# Side-chain substitutions in a minibinder against a Galdieria ubiquitinyl hydrolase

The target is ubiquitinyl hydrolase 1 from Galdieria, or possibly one domain of it. Its site combines β-strands, neighbouring loops and helical segments, and the binder is a 67-residue miniprotein of three helices. All structures and binding effects described here are computed, and none is measured.

Target sequence: MVYHETQKFQYCAIHAVNALLGYAAFTVQDFEQVAKQLGKETGYVGQPYRSLLGLGDYDVNVIGRILQCKGLEIEWQDKRVTPQLERFHEPHIVGLLINVYIRRWWRFWGSSRHWSTIKLIQDKYYWLDSFNQSPIVWTEPCCVEHYLQQLLLQDGELLWIKQIEQDRSLHSCNRWV

Starting binder: DDEDEEEEEQMLSIQVLMQMLALQASPDEEDRRRLRESIRRKLERALERNPDEREEIEELFRRVDRQ

Predicted starting complex, target first:
Amino acid sequence: MVYHETQKFQYCAIHAVNALLGYAAFTVQDFEQVAKQLGKETGYVGQPYRSLLGLGDYDVNVIGRILQCKGLEIEWQDKRVTPQLERFHEPHIVGLLINVYIRRWWRFWGSSRHWSTIKLIQDKYYWLDSFNQSPIVWTEPCCVEHYLQQLLLQDGELLWIKQIEQDRSLHSCNRWV
Amino acid sequence: DDEDEEEEEQMLSIQVLMQMLALQASPDEEDRRRLRESIRRKLERALERNPDEREEIEELFRRVDRQ
Repeated sequence: MVYHETQKFQYCAIHAVNALLGYAAFTVQDFEQVAKQLGKETGYVGQPYRSLLGLGDYDVNVIGRILQCKGLEIEWQDKRVTPQLERFHEPHIVGLLINVYIRRWWRFWGSSRHWSTIKLIQDKYYWLDSFNQSPIVWTEPCCVEHYLQQLLLQDGELLWIKQIEQDRSLHSCNRWV
Repeated sequence: DDEDEEEEEQMLSIQVLMQMLALQASPDEEDRRRLRESIRRKLERALERNPDEREEIEELFRRVDRQ
């Protein structure tokens, strides 16, 4: 099931997470509450896990905590290694989050951070980016591999999102009712 | 409003970059057509708002057309 959100620029992290999960799992309020909680836990004064402009450019630690609520965890892709697309087929892999921090092609454009999602659904790779009017779909793994390699060369970050193993173990114990 | 426009312009460069990379990776002609069209619209906005950057933006147009 493909879930794709389109919205204006401020909330790309939220849209990327919801696209990964396949439904509107989280709101801006959920992210703000987690950001506040993380600030309290670390003793940081101010708004440590929001962008300076408060525009929804959330820190990876907020995303990590949000994902933990669904029994998910983050594994960074080593930038020196070509992404192995076989990982999308692993039963505990939910998908891939992409983070790009780009200064620009124009001289006076500032810096910005953007989040989006790639997910394998029924043997097709969906690039689910809230700035796209519709998903971009690849059927050939080599195309996805090339795209991801180019993102890494542009200092992009790739985050594999996977299920925490313990939840799977509980189901295998034949617990019922 | 001025802050919203500035943020929108900053995001244009990321959108163009990511879509140009996707264009290089996409063999499907329909996807390529949609990507080229989307990139061109963003470049037209960038040119309108940044006339001082005309040469750089026009080179991006040529790169997209070659893809």

Each trial alters the parent sequence, meaning the best design up to that point. Substitutions are always in the binder.

## 1. N50M

Binder Asn50, in a loop, only brushes target Phe108 and Trp109. Grafting N50M onto the parent sequence is predicted to loosen its grip on the target. The variant has no reliable pose, so contacts cannot explain the loss. Asn50 stays.

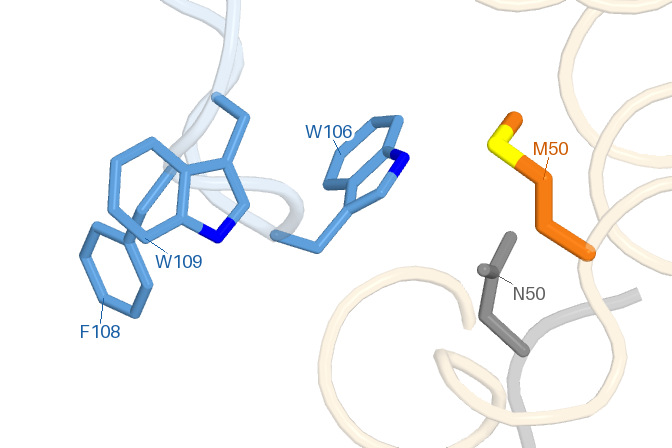
N50M beside target Trp106, Phe108 and Trp109, with the old side chain gray, the new one orange and target residues blue. Each close-up shows one of several predicted models, with close polar atoms joined by dashes; the discussion ignores those that don't recur across predictions.

## 2. E8F/A25L

In the binder's first helix, Glu8 lies against target Phe9, and Ala25 against target His146 and Tyr147. Versus the parent sequence, E8F/A25L is predicted to bind far worse, and its placement is uncertain. Leucine may crowd a space suited to alanine, but either substitution could be responsible. Neither is kept.

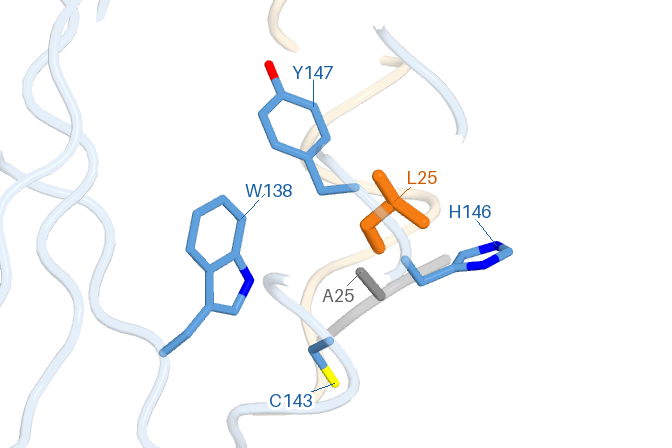
A25L with target Trp138, Cys143, His146 and Tyr147.

## 3. Q15F

Gln15, midway along the binder's first helix, rests on target Phe131. With Q15F, predicted binding suffers. No dependable pose emerges; possibly a rigid ring needs more room than this position offers, even beside an aromatic partner. The parent sequence stands.

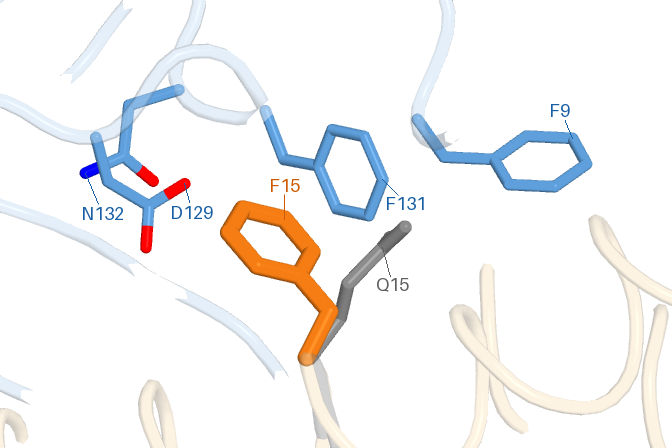
Q15F with target Phe9, Asp129, Phe131 and Asn132.

## 4. Q10N/Q15A

On the same helix, Gln10 grazes target Trp109 and Gly110, while Gln15 meets target Phe131. Once Q10N/Q15A is introduced, the modelled interaction strengthens.

Asn10 settles against target Ser112, Ala15 retains the Phe131 contact, and binder Glu9 gains a salt bridge to target Arg104. Shorter side chains may let the helix sit closer, which would fit the result for phenylalanine at 15, although the credit cannot be divided. Both substitutions enter the parent sequence.

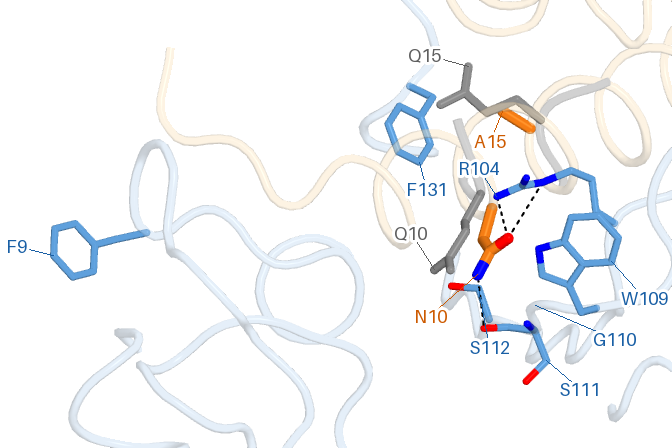
Q10N/Q15A with target Phe9, Arg104, Trp109, Ser112 and Phe131.

## 5. L60T

Leu60, in the binder's third helix, leans on target Trp105 and Trp106. After L60T, the binder is expected to bind about as before. Thr60 has no lasting target contact, and the salt bridge from binder Glu9 disappears, suggesting that neither interaction contributes much. Leu60 is retained.

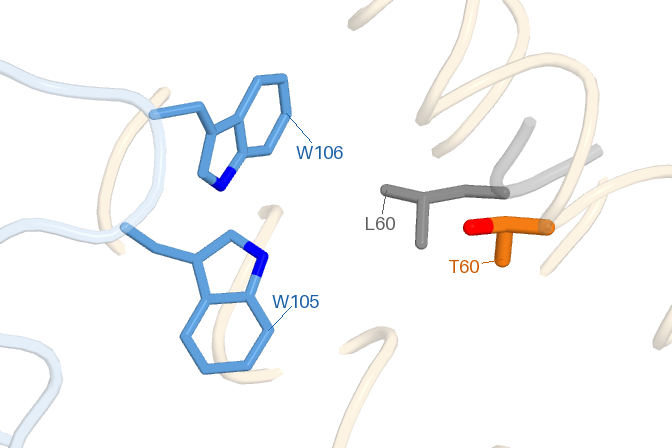
L60T with target Trp105 and Trp106.

## 6. R41L

Arg41, in the binder's second helix, hydrogen-bonds to target Gln133. Grafting R41L onto the parent sequence improves its predicted grip. Leu41 makes no persistent target contact, and the Glu9 salt bridge is lost, so the contacts do not account for the gain. Leucine might steady the binder's own helices. R41L is carried forward.

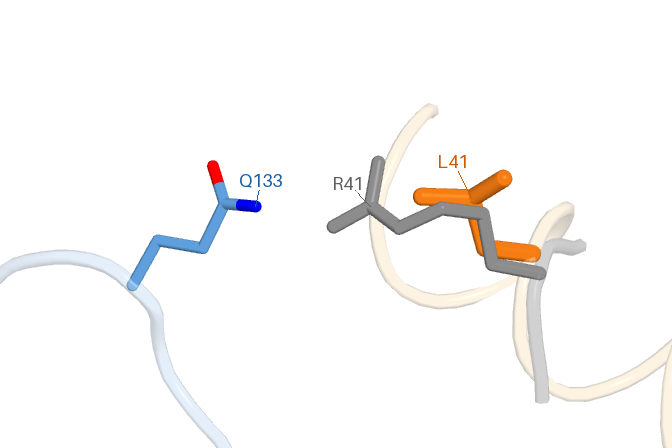
R41L with target Gln133.

## 7. M18E/A25Q

Binder Met18 reaches from the first helix to target Val100, His114, Trp127 and Leu151, and Ala25 touches target Tyr147. Versus the parent sequence, M18E/A25Q binds far worse in the prediction, with no trustworthy pose. Burying a carboxylate among largely nonpolar groups is probably costly, and glutamine may be too large at 25. The effects cannot be separated, and both substitutions are dropped.

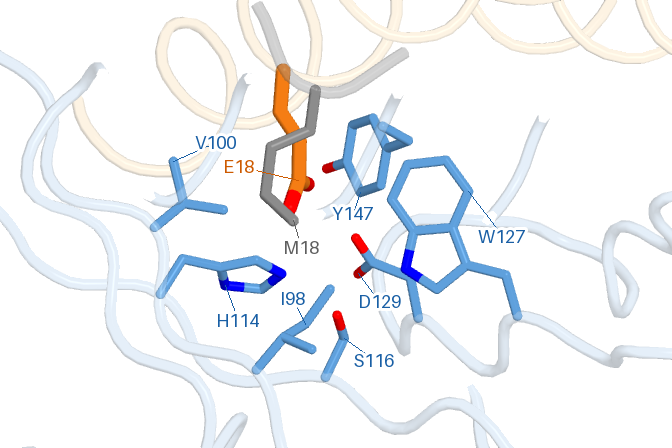
M18E with target Ile98, Val100, His114, Trp127 and Tyr147.

## 8. D28E

Asp28, in the loop after the binder's first helix, has no regular partner on the target. With D28E, computed binding suffers severely.

Glu28 also lacks a partner, but binder Met11 leaves target His114, and binder Asp31 loses its hydrogen bond to the backbone of target Val137. Aspartate often caps the start of a helix, and the longer glutamate may do this less well, disturbing the second helix. Asp28 stays.

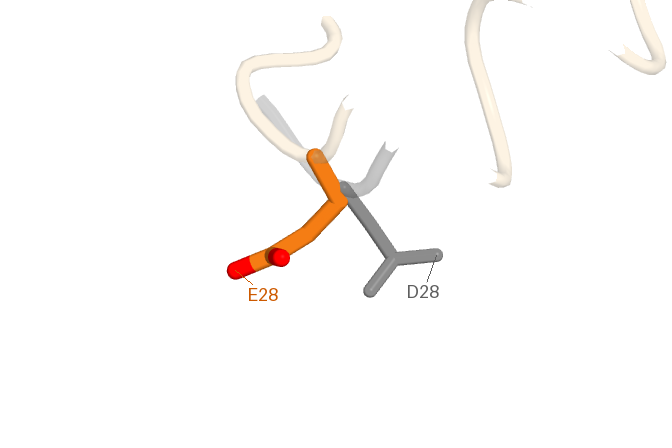
D28E, with no target residue near enough to be drawn.

## 9. A15G/S38R

Binder Ala15 sits against target Phe131, which Ser38 in the second helix just reaches. Once A15G/S38R is introduced, the predicted interaction weakens sharply, and the binder cannot be placed with confidence. Glycine removes a methyl group and tends to destabilize helices, while arginine adds bulk and charge near the same ring. Either could do the damage, and neither is adopted.

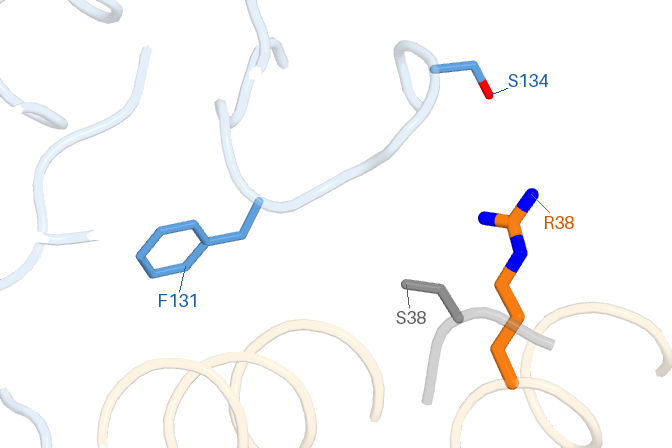
S38R with target Phe131 and Ser134.

## 10. E7P/L35M

Glu7, early in the binder's first helix, skims target Phe9 and Ser112; Leu35, in the second, rests on target Ile136. After E7P/L35M, the binder is predicted to bind much more loosely.

Met35 still meets Ile136, while Pro7 has no stable contact. Binder Asn10 loses a hydrogen bond to Ser112, and binder Asp31 lets go of Ile136 and Val137. Proline, lacking a backbone NH, may distort the helix, though methionine could share the blame. Both are discarded.

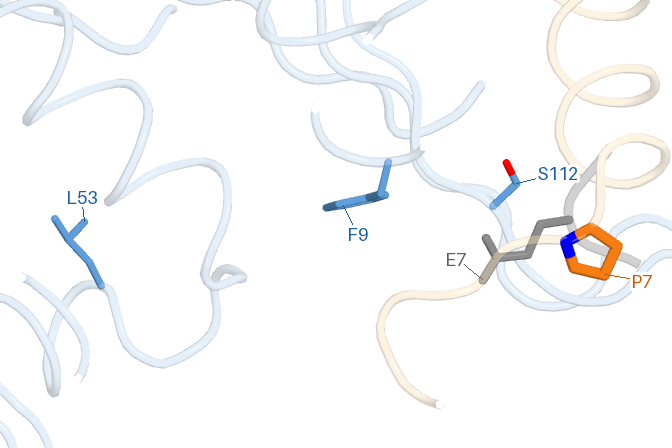
E7P with target Phe9, Leu53 and Ser112.

## 11. K42Y

Lys42, in the binder's second helix, makes only glancing contact with target Phe131. Grafting K42Y onto the parent sequence is predicted to improve its grip.

Tyr42 lies against Phe131 and hydrogen-bonds to its backbone. Farther away, binder Glu6 gains contact with target Trp109 and a hydrogen bond to the backbone of target Gly110. Tyrosine probably suits this spot because it offers a ring for the nonpolar side chain and a hydroxyl for the polar main chain. K42Y joins the parent sequence.

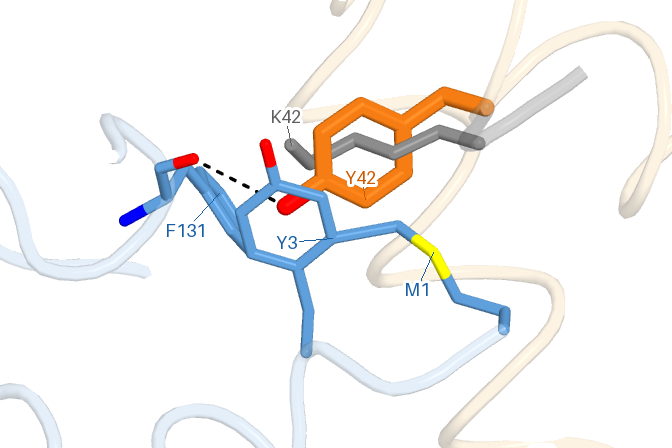
K42Y with target Met1, Tyr3 and Phe131.

## 12. I14D

Ile14, in the binder's first helix, nestles among target Val100, Ile102, Ser112, His114 and Phe131. Versus the parent sequence, I14D is expected to bind far worse.

The binder shifts. Asp14 still touches Ile102 and Phe131, forms a salt bridge with target Arg104 and hydrogen-bonds to Ser112, but gives up Val100 and His114. Binder Glu6 and Asn10 lose their hydrogen bonds to the target. The new polar interactions apparently cannot repay the loss of hydrophobic packing, and Ile14 stays.

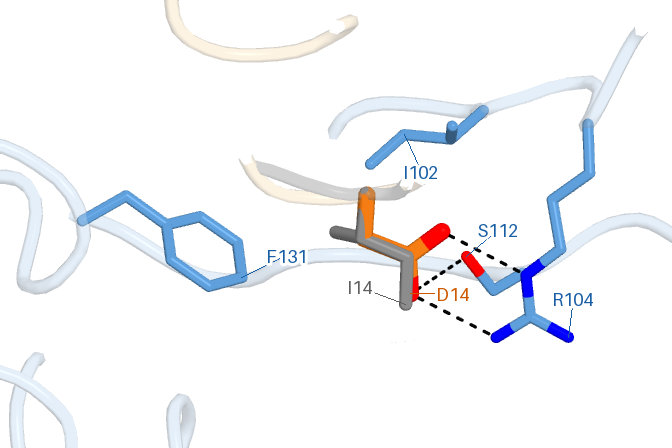
I14D with target Ile102, Arg104, Ser112 and Phe131, the old binder superimposed on the new pose.

## 13. M11H

One helical turn earlier, binder Met11 contacts target His114 and Phe131. With M11H, modelled binding suffers. His11 instead touches target Phe9 and hydrogen-bonds to target Ser112, while binder Asn10 and Asp31 lose their bonds to Ser112 and Val137. A flexible, nonpolar chain seems to fit here better than a polar ring, and Met11 is retained.

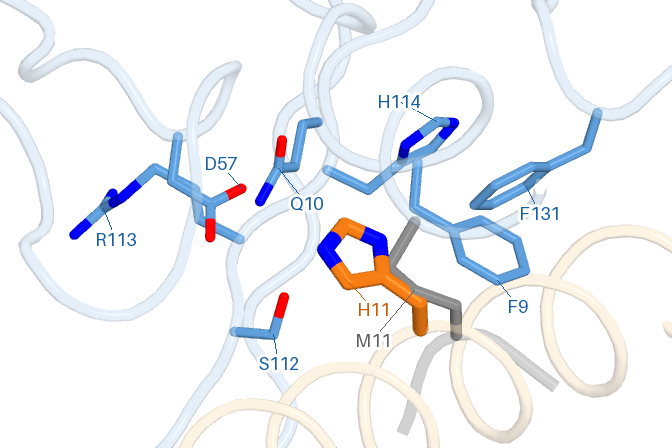
M11H with target Phe9, Ser112, His114 and Phe131.

## 14. L17F/R34M

Leu17, in the binder's first helix, lies against target Gln154, and Arg34, in the second, brushes target Ser134. Once L17F/R34M is introduced, the computed interaction weakens.

Phe17 adds contact with target Ile102, and Met34 reaches target Ile136. However, binder Ile14 parts from target Val100, and the hydrogen bonds from binder Glu6 and Asn10 vanish. One or both new side chains may nudge the first helix out of place. Neither is kept.

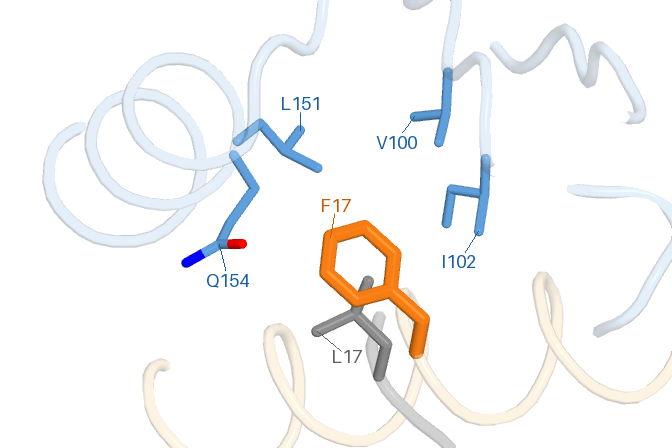
L17F with target Val100, Ile102, Leu151 and Gln154.

## 15. N50M

In the present parent sequence, loop residue Asn50 grazes target Phe108. After N50M, the binder is expected to bind much as before. Met50 only skims target Trp106, and binder Glu7 gains a hydrogen bond to target Ser112. The same substitution was unfavorable in trial 1, so its effect may depend on the surrounding sequence. Asn50 stays.

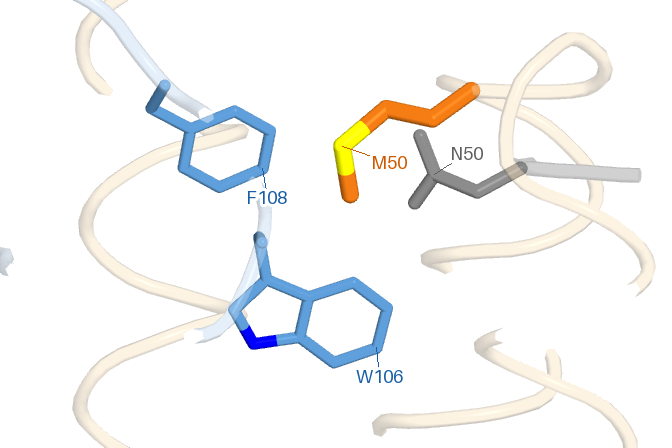
N50M with target Trp106 and Phe108.

## 16. E6L

Glu6, near the start of the binder's first helix, touches target Trp109 and hydrogen-bonds to the backbone of target Gly110. Grafting E6L onto the parent sequence leaves its predicted grip essentially unchanged. Leu6 lies against target Arg107 and Gly110, while binder Asn10 and Ser13 gain hydrogen bonds to target Arg104. These contacts may offset the ones lost. Glu6 is retained.

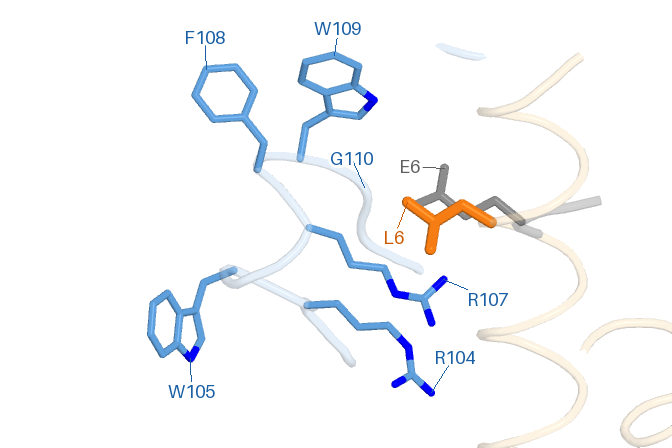
E6L with target Arg104, Arg107, Trp109 and Gly110.

## What the target asks of a binder

The best design comes from trial 11 and carries Q10N/Q15A/R41L/K42Y. It is predicted to bind far better than the starting binder, through a confidently modelled interface.

Final binder: DDEDEEEEENMLSIAVLMQMLALQASPDEEDRRRLRESIRLYLERALERNPDEREEIEELFRRVDRQ

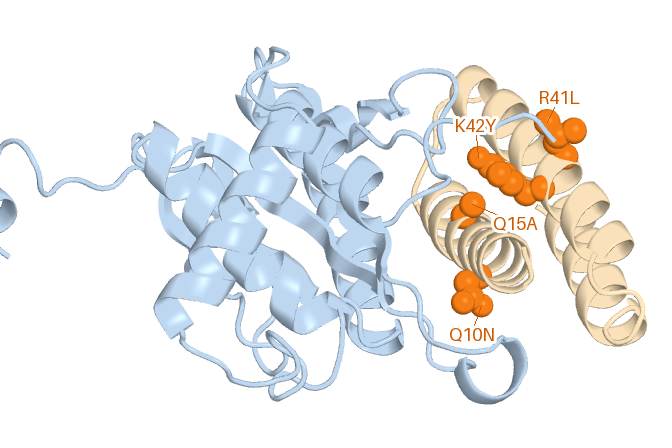
The final complex, with the target pale blue, the binder pale orange and side chains that differ from the start as orange spheres.

The predictions favor a nonpolar face on the binder's first helix. Met11, Ile14 and Met18 cover the patch around target Val100, His114, Trp127 and Phe131, and Leu21, Ala22 and Ala25 continue the face to target Tyr147. Alanine appears to suit positions 15 and 25, although that evidence comes mostly from paired substitutions. From the second helix, tyrosine at 42 engages both the side chain and backbone of target Phe131, while Leu35 rests on target Ile136.

Hydrogen bonds border this core, joining binder Asn10, Gln19, Ser26 and Asp31 to target Ser112, Asn132, Trp138 and the Val137 backbone, respectively. Aspartate at 28 and leucine at 41 are favored without steady target contact, perhaps through the binder's own fold. Positions 6 and 60 tolerate the substitutions tried.

The predictions argue against charge at 14, histidine at 11 and phenylalanine at 15. With less certainty, they also discourage charge at 18, bulk at 25, and glycine or proline within the first helix. An added salt bridge or hydrogen bond is not expected to help if it displaces the nonpolar core.